# Designing a minibinder for an iron-only hydrogenase system regulator

The target is an iron-only hydrogenase system regulator from Eubacteriales.

Target sequence: MIIERVAVLTAIVDNPKAVQEEFNRIIAEYQSLVIGRMGLPLADKGISIICITLCGNMNAINSLNGRLGKLEAVHSKLTVSKKEFIEKDTQKDVEKSEK

Starting binder: SDFFFYAFKRLSKNTVFIALIIPDPDSGDKILVTITVTNKGGKLIPDARVANISKGEKEGRKASITEEELDDVFRRVAIVL

Here is the predicted structure of the unmutated complex.
Amino acid sequence: MIIERVAVLTAIVDNPKAVQEEFNRIIAEYQSLVIGRMGLPLADKGISIICITLCGNMNAINSLNGRLGKLEAVHSKLTVSKKEFIEKDTQKDVEKSEK
Amino acid sequence: SDFFFYAFKRLSKNTVFIALIIPDPDSGDKILVTITVTNKGGKLIPDARVANISKGEKEGRKASITEEELDDVFRRVAIVL
Repeated sequence: MIIERVAVLTAIVDNPKAVQEEFNRIIAEYQSLVIGRMGLPLADKGISIICITLCGNMNAINSLNGRLGKLEAVHSKLTVSKKEFIEKDTQKDVEKSEK
Repeated sequence: SDFFFYAFKRLSKNTVFIALIIPDPDSGDKILVTITVTNKGGKLIPDARVANISKGEKEGRKASITEEELDDVFRRVAIVL
């Protein structure tokens, strides 16, 4: 049985031009987790606000969050749903079948 | 150039919806660009629409997008499809 969590990663990125390529490269490695993303560059303040919605294995979500958080000038926070979800197509039925 | 705003949502394993707000270079108006991209057999097929939201346009008009422009959008918002 494969358990998935839904999470939102919020990030404020200072001086985004300097870190943007590495930030995006890391996220691309976790493409299967990413179900949505929003970005709001505030160029007059020298920051970008980024929200990323995630769904998948909690270890992978934590790995992505940890790697993004190691980037200089990235301040991030992870919010994880309290609900757990069963991966679709595999365990829709809990069927009691003898034998 | 710079986006005022961008977002995407994966609609299925083969389809992503992208929304951008960008400046009109002449007027500075906010232009909403929406692009639905479908991967069919390894080929990306975009459906792009534009609306001038500074002028209160609520419906997008069909627009063309080049392969180079689409690749740039994917790179800048970190989409893999």

Every structure and binding effect here is predicted by computer, not measured.

## 1. What do Phe4 to Leu, Phe8 to Trp and Val77 to Thr do?

On the binder's first strand, Phe4 grazes the target's Leu40 and Pro41, while Phe8 lies against Val34, Gly36 and Arg37. In the binder's helix, Val77 hydrogen-bonds to target Arg37 through its backbone.

This variant far outperforms the start in silico and becomes the parent. Leu4 and Trp8 keep the old contacts, Thr77 only brushes Arg37, and binder Ala78 gains target Ile27. Tryptophan may better cover the space over Gly36, though no mutation can be credited alone.

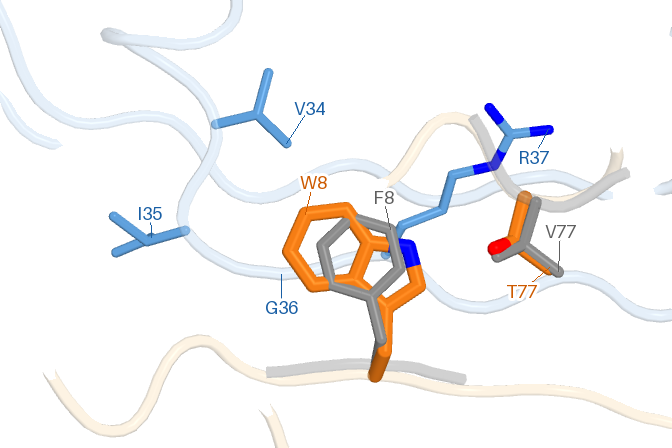
Phe8 to Trp and Val77 to Thr, with old side chains gray, new ones orange, and target Val34, Ile35, Gly36 and Arg37 blue. Each close-up shows one of several predicted models, with close polar atoms joined by dashes; the text counts only contacts that most of the models share.

## 2. How does Val80 to Ile fare?

Val80, in the binder's closing loop, rests on target Ala28 and Gln31. The mutation is expected to reduce affinity. Ile80 touches the same pair, but binder Arg75 and Arg76 lose their backbone hydrogen bonds to target Asn24, and Ala78 leaves Ile27. The added bulk may shift this segment.

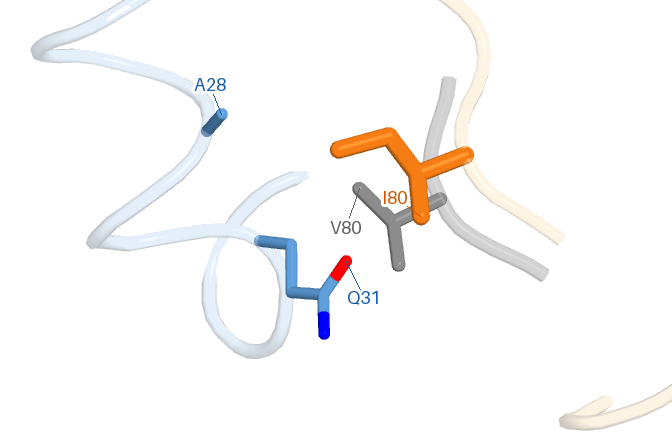
Val80 to Ile beside target Ala28 and Gln31.

## 3. What about Lys9 to Val with Ile31 to Leu?

First-strand Lys9 skims target Ile35 and Gly36, while third-strand Ile31 has no stable target contact. The variant comes out ahead in the prediction and is the new parent. Its unchanged contacts do not explain why, though valine's preference for strands might contribute.

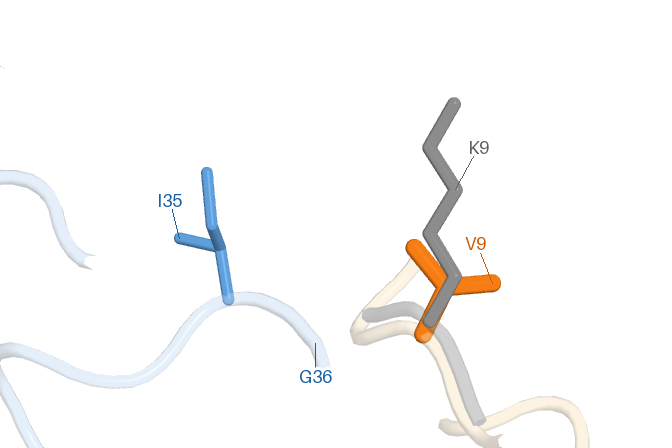
Lys9 to Val near target Ile35 and Gly36.

## 4. What follows from Leu4 to Glu and Arg10 to Trp?

Leu4 lightly touches target Leu40 and Pro41. Along the same strand, Arg10 leans on target Ile35 and pairs with its backbone. The variant underperforms badly in silico. It cannot be placed reliably on the target, so contacts cannot tell us whether the altered charge or the bulky ring matters.

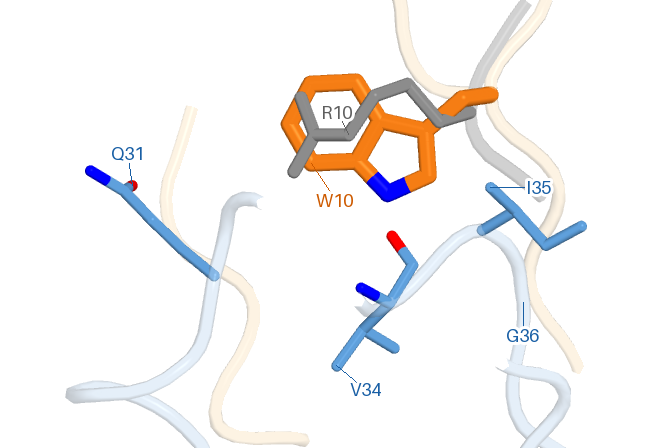
Arg10 to Trp, overlaid on the parent's pose, with target Gln31, Val34, Ile35 and Gly36.

## 5. How do Tyr6 to Ser, Arg76 to Thr and Thr77 to Arg play out?

First-strand Tyr6 spans target Arg37, Met38 and Gly39, hydrogen-bonding to Arg37 and the Gly39 backbone. In this parent, the backbones of Arg76 and Thr77 bond to target Asn24 and Arg37, respectively.

These mutations are expected to hurt greatly. The binder sits differently, with Ser6 grazing the target's Lys77 and neither helix position holding a contact. Losing the tyrosine ring is one plausible cause.

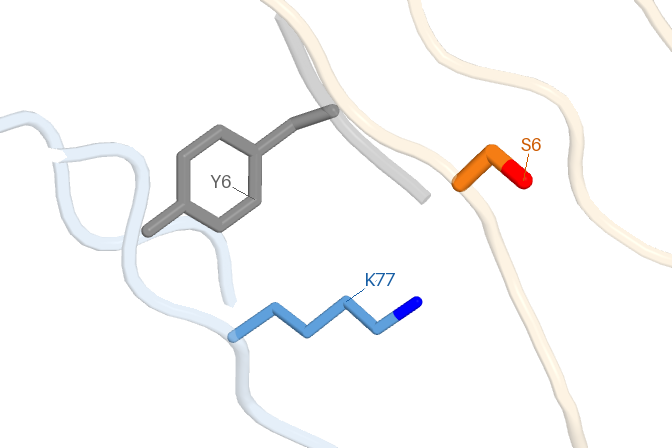
Tyr6 to Ser near target Lys77, with the parent overlaid on the variant's pose.

## 6. What does Ala78 to Met change?

Ala78, just past the binder's helix, nestles against target Asn24 and Ile27. The variant comes out far behind in the prediction. Met78 meets Asn24, Ala28 and Arg37, and although the first strand gains contacts, binder residues 75 to 77 lose their backbone bonds to the target. The longer side chain probably pries the helix away.

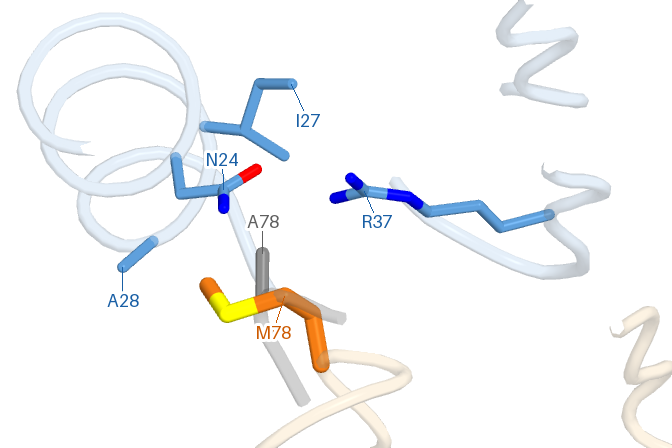
Ala78 to Met among target Asn24, Ile27, Ala28 and Arg37.

## 7. What is the effect of Trp8 to Met?

Trp8 covers target Val34, Gly36 and Arg37 and pairs with the Arg37 backbone. This mutation is expected to reduce affinity sharply. Met8 retains the backbone bond but packs against Gly36 alone, suggesting that a flexible chain cannot replace a broad ring here.

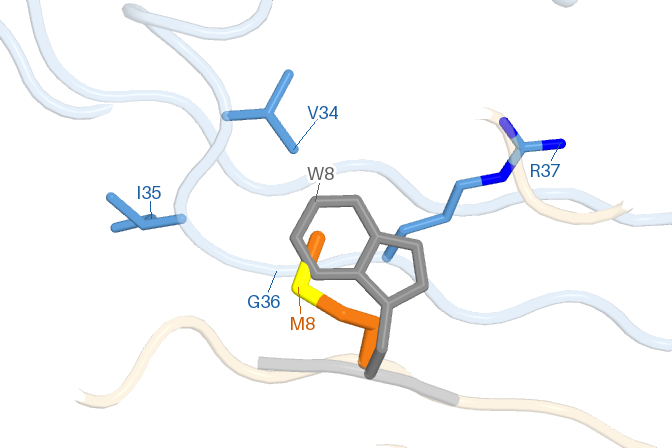
Trp8 to Met over target Val34, Ile35, Gly36 and Arg37.

## 8. Where do Tyr6 to Gln and Ala78 to Lys lead?

Tyr6 lies along target Arg37 to Gly39, and Ala78 touches target Asn24 and Ile27. In silico, the variant falls far behind, with no dependable binding pose. Ring loss or a long, positive lysine near Arg37 could be responsible.

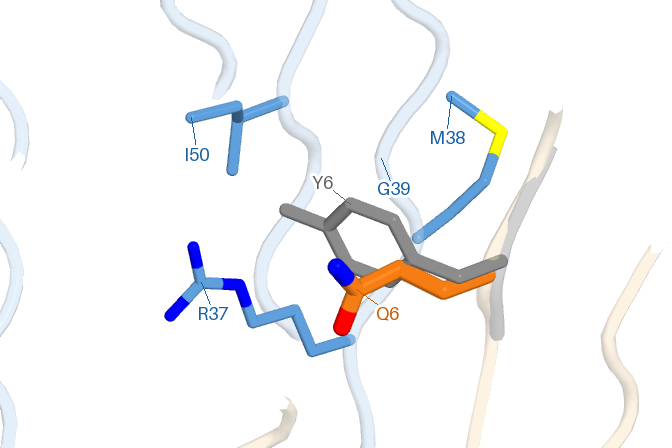
Tyr6 to Gln with target Arg37, Met38, Gly39 and Ile50.

## 9. What comes of Asn39 to Lys, Arg49 to Trp and Ala78 to Gly?

Binder Asn39 and Arg49, on the third and fourth strands, make no lasting target contact, whereas Ala78 meets Asn24 and Ile27. The combination underperforms in silico. Lys39 and Trp49 remain uninvolved, Gly78 merely brushes target Asn24 and Arg37, and Arg76 loses its bond to Asn24. Alanine's missing methyl group may account for this.

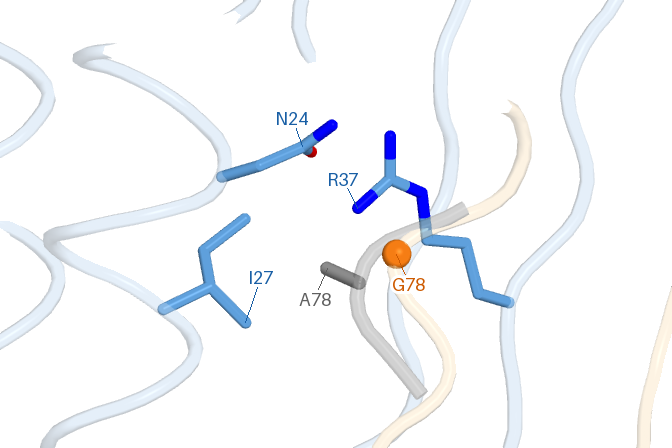
Ala78 to Gly beside target Asn24, Ile27 and Arg37.

## 10. How does Ala78 to Thr compare?

The parent's alanine sits against target Asn24 and Ile27. Threonine is expected to hurt. It keeps Asn24 and hydrogen-bonds to target Arg37, but gives up Ile27, while binder Arg75 loses Asn24 and Val80 loses Ala28. The new bond apparently cannot offset the awkward fit of a branched side chain.

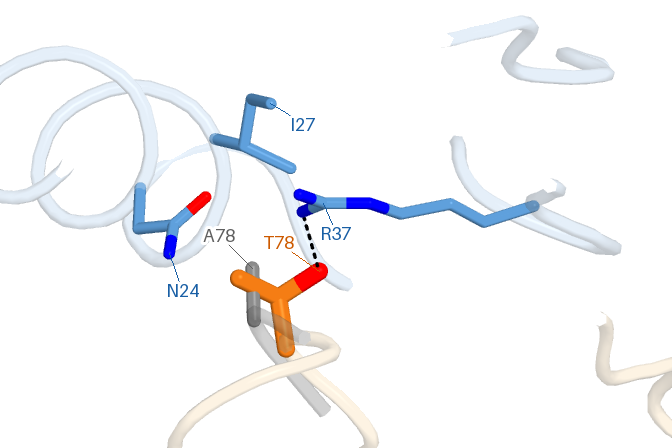
Ala78 to Thr with target Asn24, Ile27 and Arg37.

## 11. What happens with Phe5 to Thr, Tyr6 to Ala and Arg76 to Glu?

First-strand Phe5 presses on target Met38, Tyr6 covers Arg37 to Gly39, and Arg76 bonds to Asn24. A large drop in affinity is predicted. Ala6 and Glu76 preserve their backbone bonds, but the tyrosine's other contacts vanish and Thr5 only skims Met38 to Leu40. Backbone pairing seems insufficient without aromatic packing, although the charge reversal may also contribute.

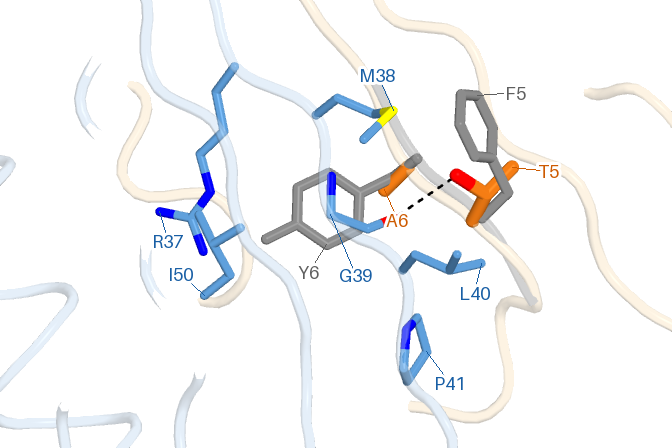
Phe5 to Thr and Tyr6 to Ala along target Arg37 to Pro41 and Ile50.

## 12. What do Ala7 to Gln and Ala78 to Gly do together?

First-strand Ala7 rests on target Met38, and Ala78 on Asn24 and Ile27. The pair comes out behind in the prediction. Gln7 grazes Arg37 and Met38, Gly78 grazes Asn24 and Arg37, and binder Arg76 loses its Asn24 bond. Looser packing at either site could explain it.

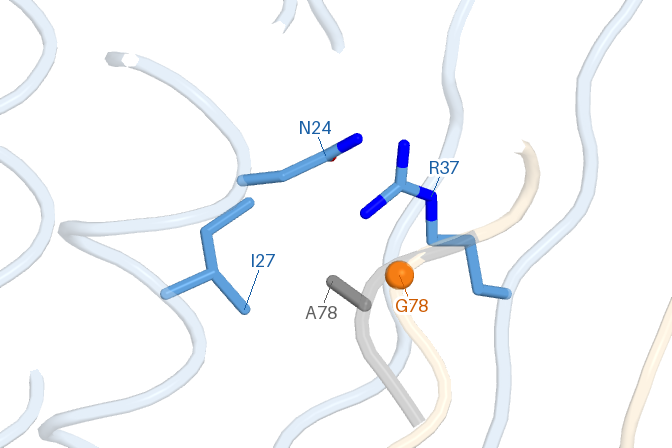
Ala78 to Gly facing target Asn24, Ile27 and Arg37.

## 13. What about Thr77 to Gln?

Thr77 hydrogen-bonds to target Arg37 through its backbone. The variant underperforms in silico. Gln77 makes the same bond, so the contacts leave this result unexplained.

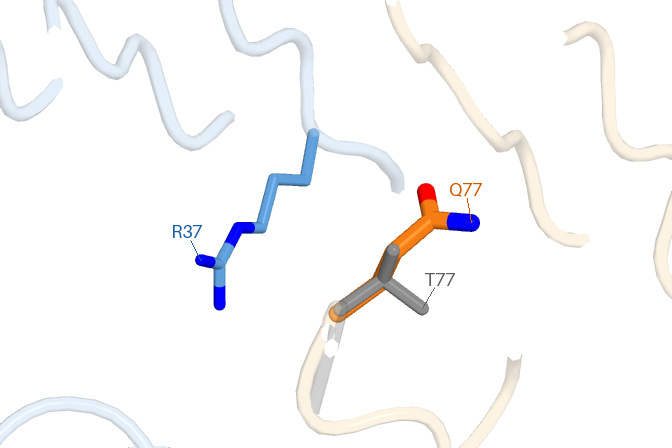
Thr77 to Gln beside target Arg37.

## 14. How do Phe5 to Ala, Ala7 to Ser and Ala78 to Arg fare?

Phe5 and Ala7 share target Met38, while Ala78 contacts Asn24 and Ile27. The prediction puts this variant far behind. Ser7 keeps Met38 but Ala5 loses it. Arg78 lies against Asn24 and Arg37, and binder residues 75 to 77 lose their backbone bonds to the target. Both ring loss and crowding may contribute.

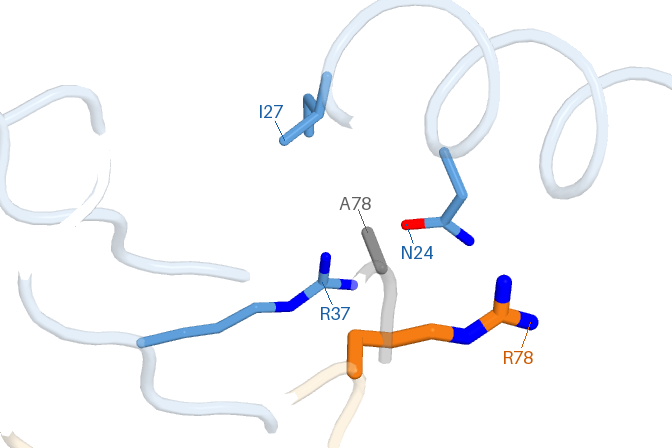
Ala78 to Arg among target Asn24, Ile27 and Arg37.

## 15. What results from Ala48 to Val, Thr77 to Met and Ala78 to Gly?

Fourth-strand Ala48 has no regular target partner, Thr77 bonds to target Arg37, and Ala78 meets Asn24 and Ile27. Together the mutations are expected to reduce affinity. Val48 adds no contact, Met77 keeps the backbone bond, and Gly78 only skims Asn24 and Arg37. Glycine is again a suspect, though never tested alone.

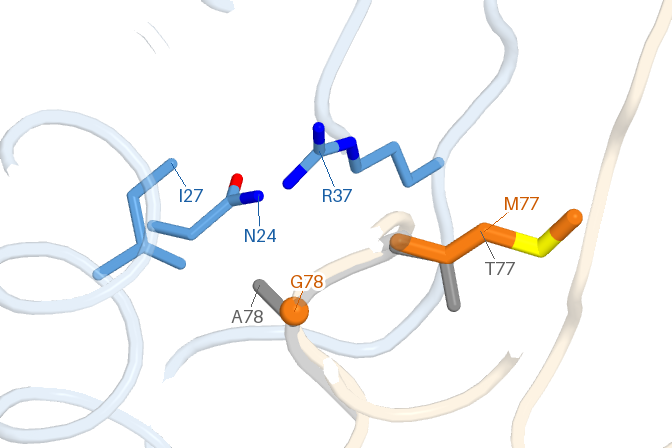
Thr77 to Met and Ala78 to Gly near target Asn24, Ile27 and Arg37.

## 16. What does Ala78 to Gln do?

Ala78 tucks against target Asn24 and Ile27. Glutamine underperforms by a wide margin in silico. It trades Ile27 for Arg37, binder Arg75 and Arg76 lose their bonds to Asn24, and Arg10 stops packing against target Ile35. As with methionine, size is the likely problem.

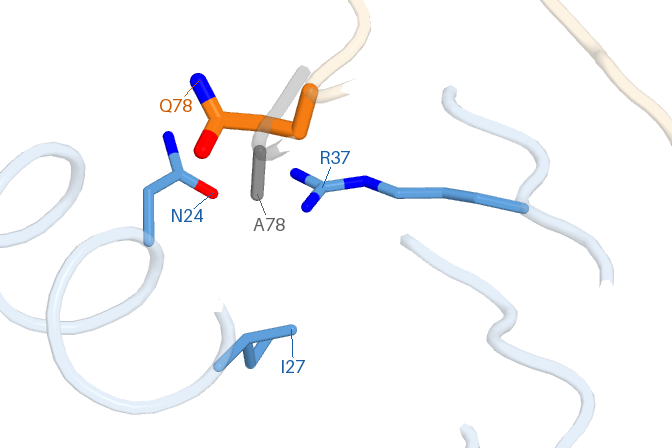
Ala78 to Gln beside target Asn24, Ile27 and Arg37.

## 17. How does Phe5 to Trp compare?

In the parent, Phe5 rests on target Met38. The mutation is expected to enhance affinity and is kept. Trp5 reaches both Met38 and Leu40, so its larger ring probably buries more of this hydrophobic patch.

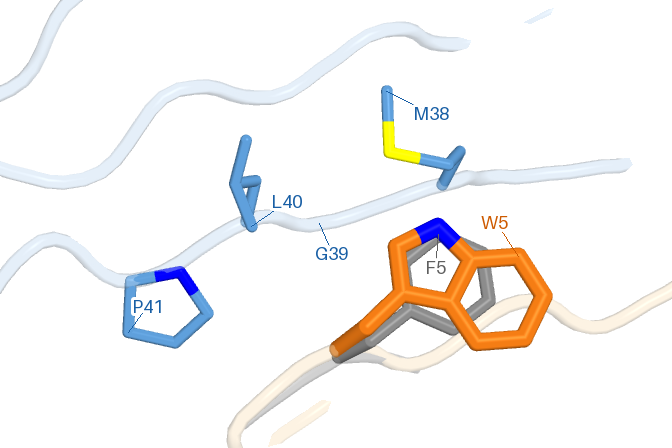
Phe5 to Trp over target Met38, Gly39, Leu40 and Pro41.

## What this target wants from a binder

Variant 17 is the best design, far ahead of the start in silico and with a confidently modelled interface. It carries Phe4 to Leu, Phe5 to Trp, Phe8 to Trp, Lys9 to Val, Ile31 to Leu and Val77 to Thr.

Final binder: SDFLWYAWVRLSKNTVFIALIIPDPDSGDKLLVTITVTNKGGKLIPDARVANISKGEKEGRKASITEEELDDVFRRTAIVL

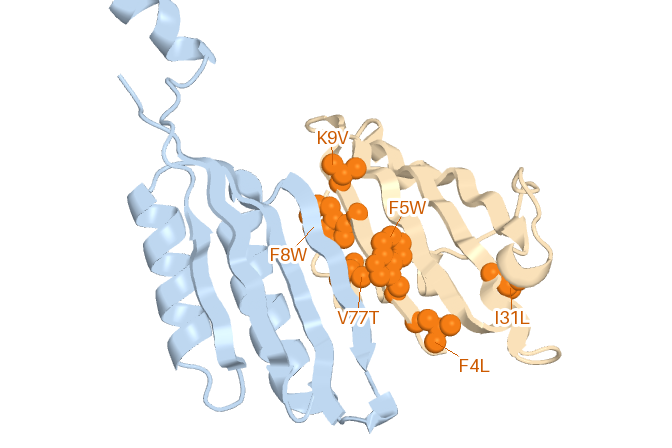
The final complex, with the target pale blue, the binder pale orange, and side chains that differ from the start as orange spheres.

The predictions favor a binder strand whose residues 6, 8 and 10 pair with the backbones of target Gly39, Arg37 and Ile35. They also favor large aromatics along it: Trp5 on Met38 and Leu40, and Trp8 across Val34, Gly36 and Arg37. Tyr6 and the small Ala7 look worth keeping too, though both change only alongside other mutations.

At the target's helix, the favored arrangement has binder Ala78 against Asn24 and Ile27, and Val80 against Ala28 and Gln31. These compact side chains appear to let the backbones of Arg76 and Thr77 reach target Asn24 and Arg37.

The predictions argue against stripping the rings from positions 5, 6 and 8, putting glutamine at 77 or isoleucine at 80, and replacing Ala78, especially with a long side chain.